Researcher: The target is elongation factor 1-beta from the TACK group, possibly a single domain of it: MPAKVVATVKVLPEGDEVNLNELKEELKRALPSGLEIYRIDDEPIAFGLVALKVHVVMPADFEGGTSSLEDAFSKVKGVGQVEVELVRQVSL

The starting nanobody, numbered sequentially, is: QVQLVESGGGLVQAGGSLRLSCAASGFTVRSYIMAWYRQAPGKEREWVAAIFARSRYTKYADSVKGRFTISRDNAKNTVYLQMNSLKPEDTAVYYCYVLRSPDYWGQGTQVTVSA

The two are predicted to dock like this:
């Protein structure tokens, strides 16, 4: 049976002027089919930015893996930096 | 593998200018927040300037605003720090930094500003 993983994707806006609530909604809209965001945490970081830590449940055999997810998020307007921080298995 | 290699440091008289370069490999500088930090003898490392990912948005420490400019050349995968109107207080080792997981630092380049 295919395992599921949780990918924690760190999304940084392209500047401190980006509306974070709007950015969260755009990220939800950009989520590839077959994936689920179960939580987004705000994390203050350096340079006056707040990072969005987007926790995504995905099949371990998802086509393109976390690279597909990174690509989708990086195309969202207002996104500057996208990086998968952690991938962990959760169940089968 | 990620590497950051600074160059362009040296000795300069107060009021002079220097341009630091940070050549990056193992990642694209366009996609990550890049920054310069500095450390003077006996002091803590301090942030100087940052340039944001996929953006021309920049930020500066108050002590260098109007004198220093951070920029990047994506084709050369290189970040620059143009330092004008240099003061003796700017004397430090300057480090290139990339904000990622894990983050990386360059080895540093010495800038010495004489009175």
């Amino acid at each position: 049976m295919p395992a599921k993983v949780v990918a924690t994707v760190k999304v940084l806006p392209e500047g401190d002027e980006v509306n974070l609530n709007e950015l969260k909604e755009e990220l939800k809209r950009a989520l590839p089919s077959g994936l689920e965001i179960y939580r987004i945490d705000d994390e203050p970081i350096a340079f006056g930015l707040v990072a969005l830590k987007v926790h995504v449940v995905m099949p371990a055999d998802f086509e393109g893996g976390t690279s597909s997810l990174e690509d989708a998020f990086s195309k969202v307007k207002g996104v500057g930096q996208v990086e998968v921080e952690l991938v962990r298995q959760v169940s089968l | 593998q990620v590497q950051l290699v600074e160059s362009g440091g040296g000795l300069v008289q107060a009021g002079g200018s220097l341009r630091l370069s940070c050549a990056a490999s193992g990642f694209t500088v366009r996609s990550y927040i890049m920054a310069w930090y500095r450390q003077a003898p006996g002091k803590e490392r301090e942030w100087v300037a940052a340039i944001f990912a996929r953006s021309r948005y920049t930020k500066y420490a108050d002590s260098v605003k109007g004198r220093f400019t951070i920029s990047r050349d994506n084709a050369k995968n290189t970040v620059y720090l143009q330092m004008n109107s240099l003061k003796p207080e700017d004397t430090a080792v300057y480090y290139c930094y990339v904000l990622r997981s894990p983050d990386y630092w360059g080895q540093g380049t010495q800038v010495t500003v004489s009175a």

Every structure and every effect on binding here comes from computation rather than experiment.

What happens with I33A in the binder's CDR1? The isoleucine rests against target F47, and its backbone hydrogen-bonds to target Q81.

Modeller: The substitution is predicted to be harmless, and the baseline stays. Alanine keeps the backbone bond but loses F47. Binder Y97 picks up that ring and binder L99 reaches target L12, which may compensate.

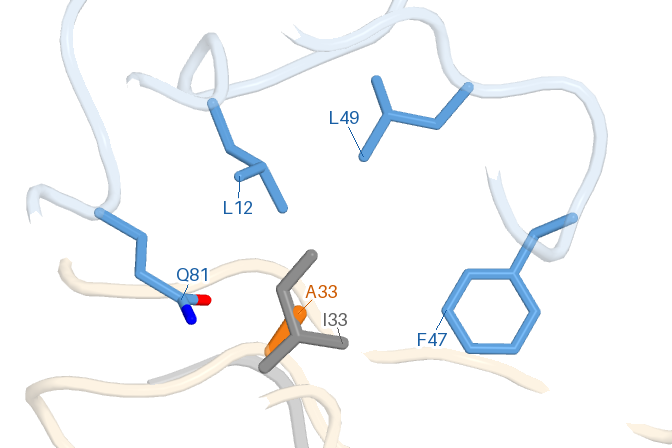
I33A near target L12, F47, L49 and Q81, with the old side chain gray, the new one orange and target residues blue. These views use one predicted model apiece and draw its polar contacts as dashes; a bond that most other predictions lack is treated as absent in the text.

Researcher: What about A35R in CDR1 with A53P and S55V in CDR2? A35 touches target F47, A53 touches target G80 and Q81, and S55 bonds to target E14's backbone.

Modeller: Predicted binding is far weaker, with no reliable pose. Arginine may crowd F47, or proline distort the loop, but no substitution is isolated.

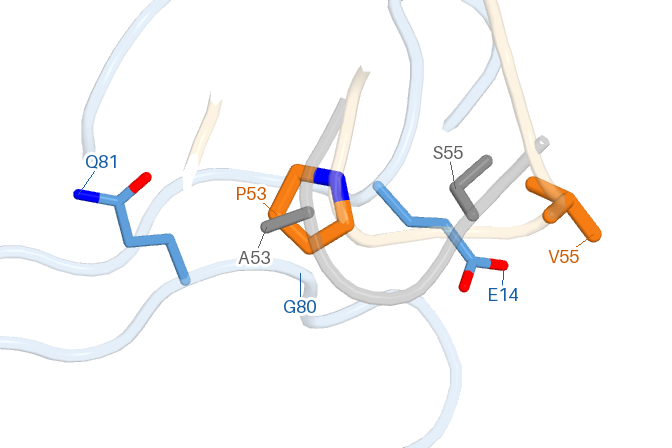
A53P and S55V, laid onto the baseline pose, near target E14, G80 and Q81.

Researcher: In CDR2, F52 lies against target E14, G15, F47 and L49. How does F52V fare?

Modeller: Predicted affinity decreases. Valine retains only E14, and binder K59 and S101 each lose a hydrogen bond. It is probably too short to span this patch.

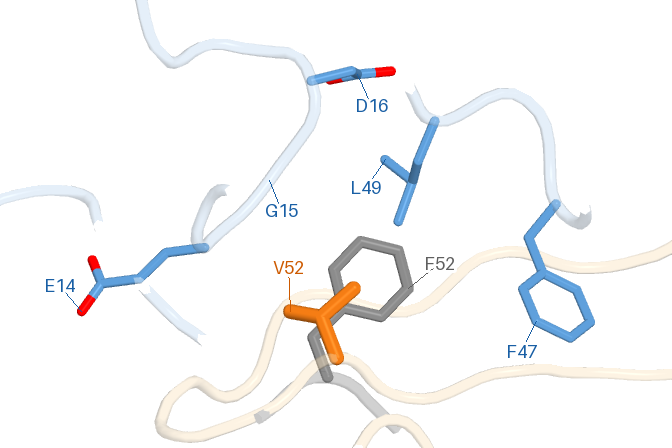
F52V beside target E14, G15, D16, F47 and L49.

Researcher: Take F52Q, Y57M and K59W, all in CDR2. Besides F52's packing, Y57 hydrogen-bonds to target D16, while K59 forms a salt bridge with D16 and bonds to target F47's backbone.

Modeller: This mutant is computed to be unfavorable. Q52 bonds to the backbone of target P13 and E14, M57 touches target E14 and G15, and W59 meets target L49. These apparently cannot replace the lost aromatic packing and both bonds to D16.

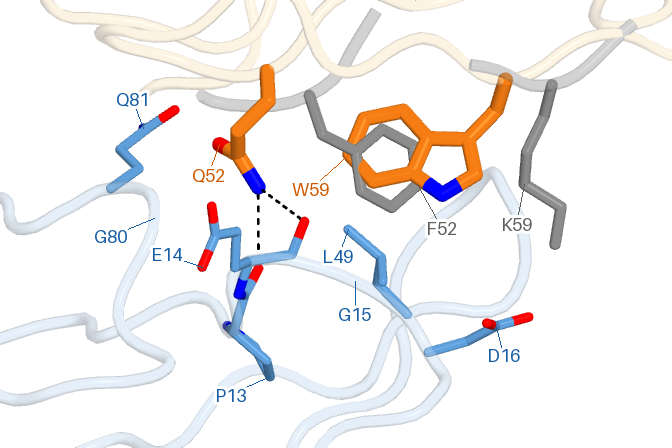
F52Q and K59W around target P13, E14, D16 and L49.

Researcher: And Y32N in CDR1 with R100N and S101E in CDR3? Y32 leans on target Q81, R100 only grazes target Q81 and E83, and S101 hydrogen-bonds to target E83 and E85.

Modeller: Predicted affinity falls sharply, and the placement is uncertain. Removing a positive charge and adding a negative one beside two target glutamates could cause repulsion, though losing the tyrosine may also matter.

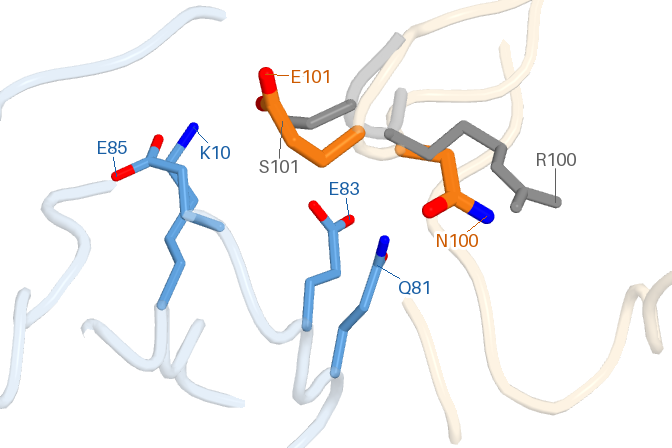
S101E and R100N near target K10, Q81, E83 and E85.

Researcher: What does F52Y do to the ring that covers target E14, G15, F47 and L49?

Modeller: Predicted binding is stronger, and this becomes the baseline. Tyrosine keeps that packing and adds a hydrogen bond to target D16, while binder L99 gains contact with target I45. The hydroxyl likely suits a spot where a hydrophobic patch borders a carboxylate.

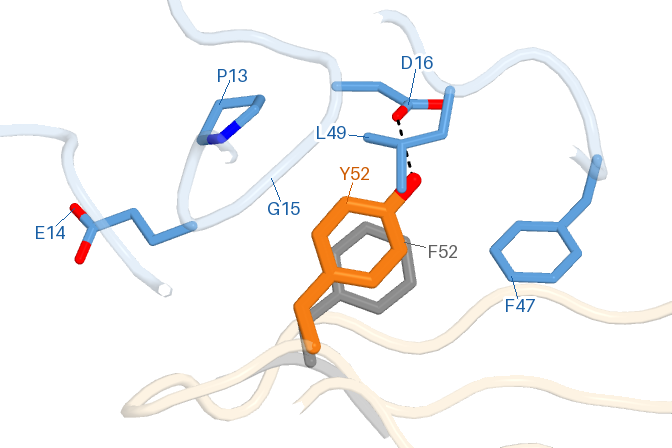
F52Y among target E14, G15, D16, F47 and L49.

Researcher: Consider Y32W, R54N and L99I, one in each CDR. Y32 touches target Q81, R54 bonds to target G80's backbone, and L99 touches target I45 while its backbone bonds to Q81.

Modeller: Predicted affinity increases, so all three join the baseline. W32 extends to target E83, I99 adds target F47, and N54 preserves the G80 bond. Broader packing is a plausible reason, but the credit cannot be divided.

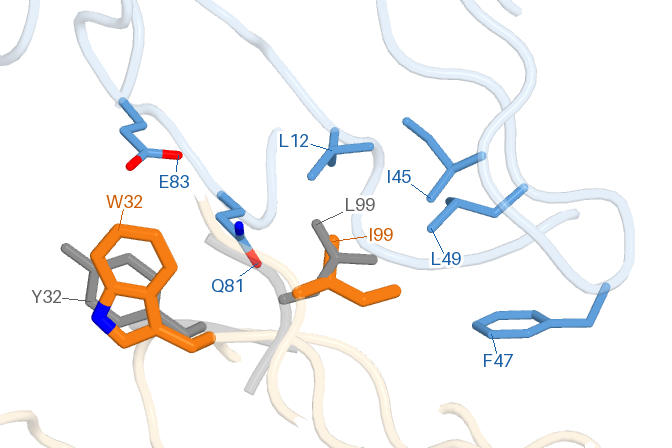
L99I and Y32W near target I45, F47, Q81 and E83.

Researcher: How about W32R and I33S with A50F in CDR2? W32 covers target Q81 and E83, I33 now sits against target L12 and L49, and A50 touches target F47.

Modeller: Together they are predicted to be very harmful. R32 hardly reaches the target, S33 trades hydrophobic packing for another bond to Q81, and F50 meets L49 instead of F47. Binder Y57 also loses its bond to target D16, suggesting that the disruption spreads along CDR2.

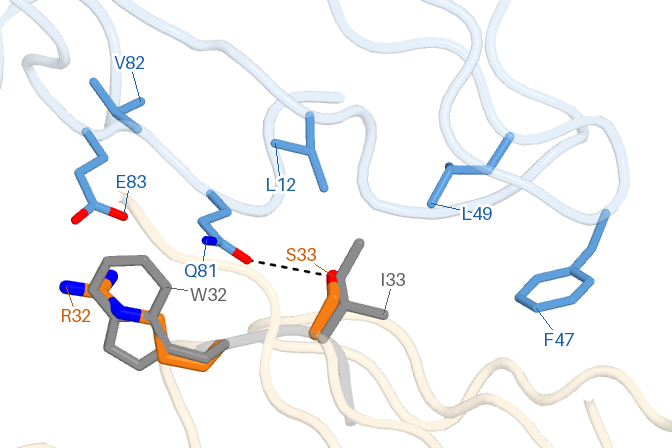
I33S and W32R near target L12, L49, Q81 and E83.

Researcher: And A50I alone, where the alanine meets target F47?

Modeller: Predicted binding is much weaker. I50 still touches F47, and framework Y37 joins it, but binder Y52 loses F47 and binder Y57 loses target D16. The added bulk probably upsets the fit of the neighboring aromatics.

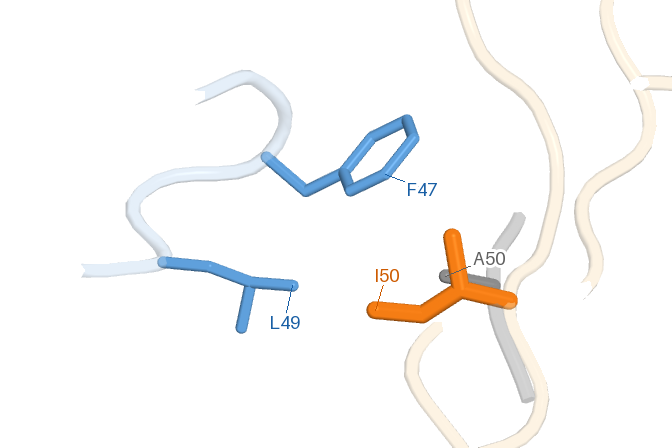
A50I beside target F47 and L49.

Researcher: In CDR3, I99 contacts target I45 and F47, with a backbone bond to target Q81. What follows from I99Q?

Modeller: It is computed to be strongly unfavorable. Glutamine keeps I45 and the backbone bond but loses F47. Binder I33, Y52 and S101 also lose contacts. A polar amide is likely costly in these hydrophobic surroundings.

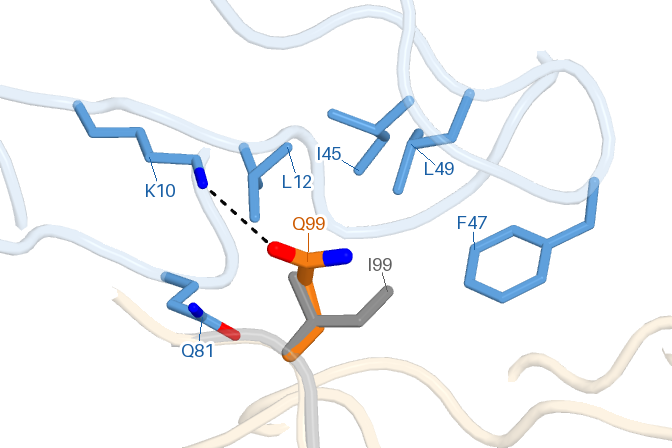
I99Q near target L12, I45, F47 and Q81.

Researcher: Suppose W32N, Y52L and I99L come together. W32 covers target Q81 and E83, Y52 spans target E14 to D16 plus F47 and L49, and I99 touches target I45 and F47.

Modeller: There is a large decrease in predicted affinity. N32 bonds to Q81 but misses E83, L52 keeps only E14 and L49, and L99 retains just its backbone bond. Earlier baselines tolerate L99, so losing the two aromatics is the likelier cause.

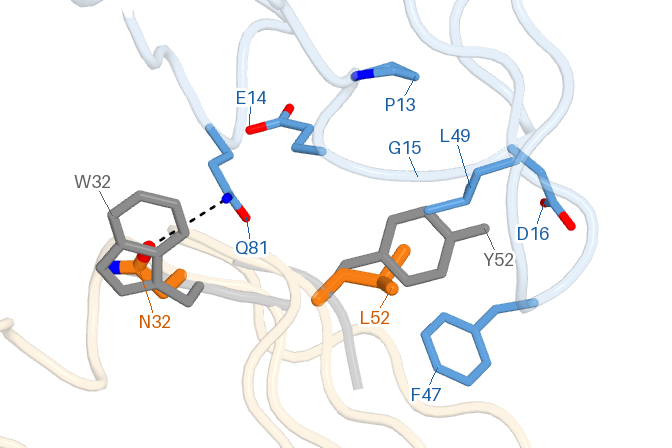
Y52L and W32N near target E14, D16, F47, L49 and Q81.

Researcher: What if I99V shortens the side chain that touches target I45 and F47?

Modeller: Predicted binding is about the same, and the baseline keeps I99. Valine loses both contacts but retains the backbone bond to target Q81. Lost packing alone therefore cannot explain the glutamine result; staying nonpolar seems to matter more.

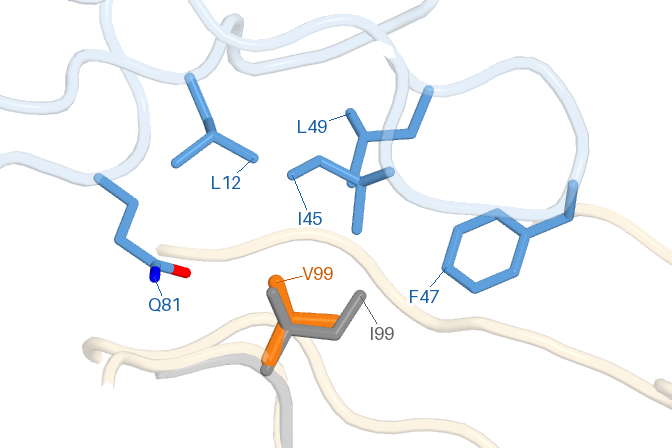
I99V near target I45, F47 and Q81.

Researcher: Then A53P, N54R and I99D? A53 touches target G80 and Q81, N54 bonds to G80's backbone, and I99 lies against target I45 and F47.

Modeller: The combination is predicted to be severely harmful, without a dependable pose. R54 merely restores the starting residue, so I suspect the proline, or aspartate's charge in a hydrophobic site.

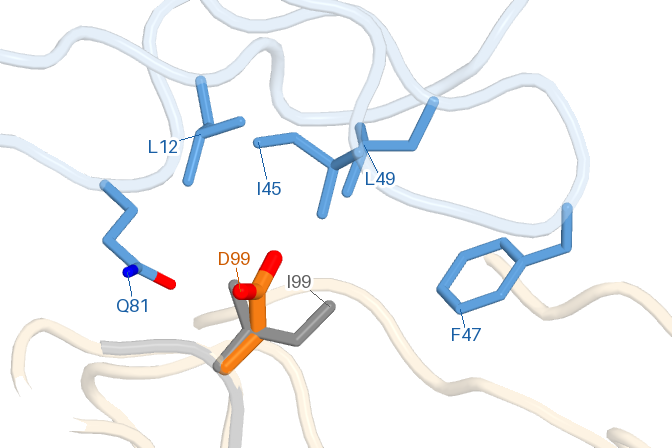
I99D, laid onto the baseline pose, near target L12, I45, F47 and Q81.

Researcher: Within CDR2, Y52 and Y57 hydrogen-bond to target D16, and S55 to target E14's backbone. What about Y52F, S55V and Y57D?

Modeller: Predicted affinity drops steeply. All three hydrogen bonds disappear. F52 keeps much of its packing but loses target F47, V55 still touches E14, and D57 touches only target G15. This acidic loop probably needs donors and may repel aspartate.

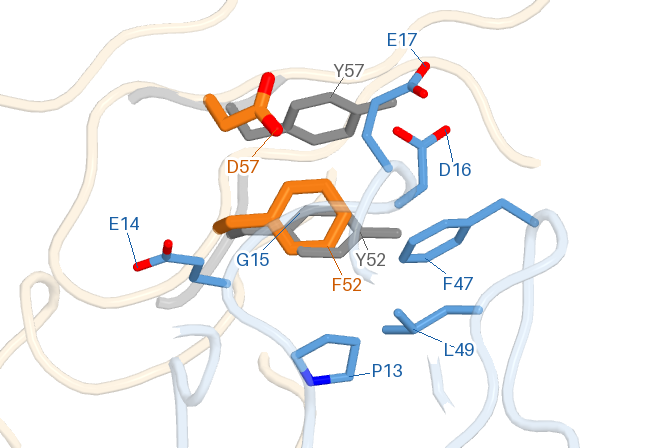
Y52F and Y57D along target E14, G15, D16 and E17.

Researcher: How do S55G, I99P and S101Y fare? S55 bonds to target E14, I99's backbone to target Q81, and S101 to target K10, E83 and E85.

Modeller: They are computed to be highly unfavorable, and no trustworthy complex emerges. Proline lacks a backbone NH, which could break the Q81 bond, but replacing either serine might also contribute.

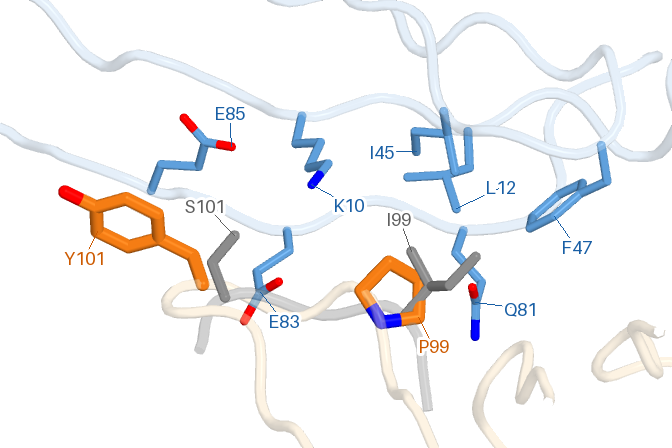
I99P and S101Y near target K10, Q81, E83 and E85.

Researcher: What of W32Q, K59F and I99F? W32 covers target Q81 and E83, K59 pairs with target D16, and I99 contacts target I45 and F47.

Modeller: Binding is predicted to be far weaker, and the pose is doubtful. A lost salt bridge, less surface at 32 or crowding at 99 could each be responsible.

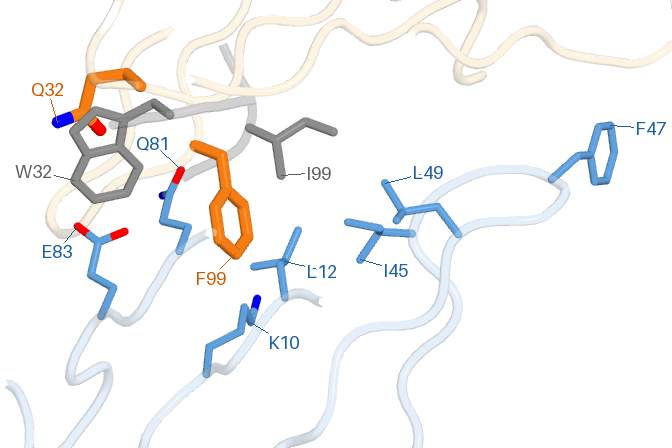
I99F and W32Q near target I45, F47, Q81 and E83.

Researcher: And K59F by itself? The lysine makes that salt bridge with target D16 and bonds to target F47's backbone.

Modeller: It is predicted to be very harmful, again without a credible pose, so it could account for the previous result alone. Phenylalanine can supply neither interaction, which suggests that the charged amine is important.

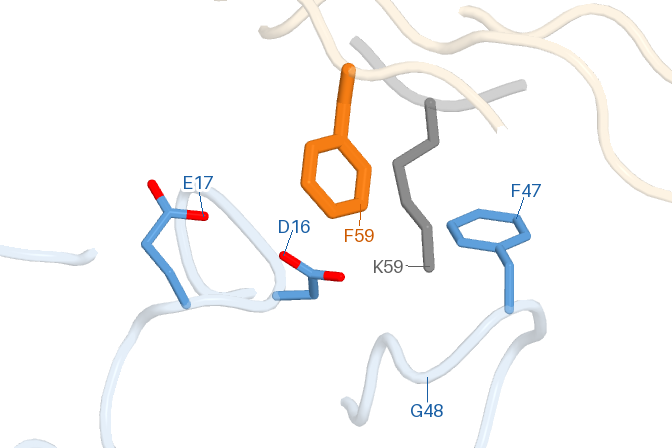
K59F near target D16, E17, F47 and G48.

Researcher: Which design is best overall?

Modeller: The baseline carrying Y32W, F52Y, R54N and L99I has a confidently modelled interface and much stronger predicted binding than the start. Its sequence is: QVQLVESGGGLVQAGGSLRLSCAASGFTVRSWIMAWYRQAPGKEREWVAAIYANSRYTKYADSVKGRFTISRDNAKNTVYLQMNSLKPEDTAVYYCYVIRSPDYWGQGTQVTVSA

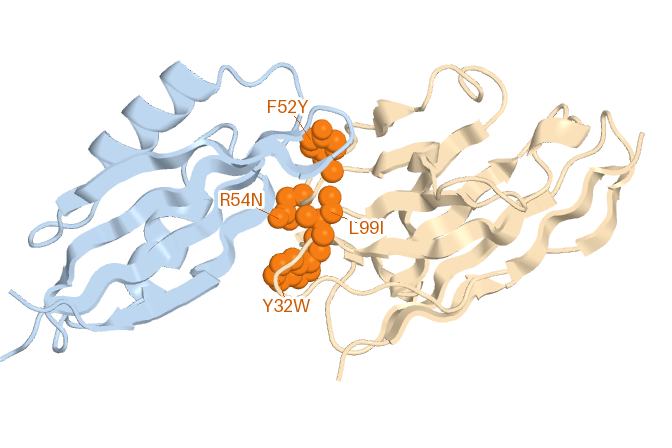
The final complex, with the target pale blue, the binder pale orange and the changed side chains as orange spheres.

Researcher: What does this target want from a binder?

Modeller: The predictions favor nonpolar packing around target F47, bordered by hydrogen bonds. Binder W47, a small A50 and Y52 meet that ring. Position 99 suits isoleucine or valine, with leucine also workable.

For the target's acidic E14 to D16 loop, they favor tyrosine at binder 52 and lysine at 59, both supported by single substitutions. Donors at 55 and 57 also look useful, though they change only in combinations.

Along target G80 to E85, the modelled interface uses backbone bonds from binder 33, 99 and 101, plus W32's broad ring, a small A53 and polar N54 and S101. Position 33 tolerates alanine in the starting design.

The predictions argue against bulk at 50, small aliphatics at 52, polar residues at 99 and aromatics at 59. Less certainly, they disfavor prolines at 53 or 99 and acidic residues facing the target's carboxylates.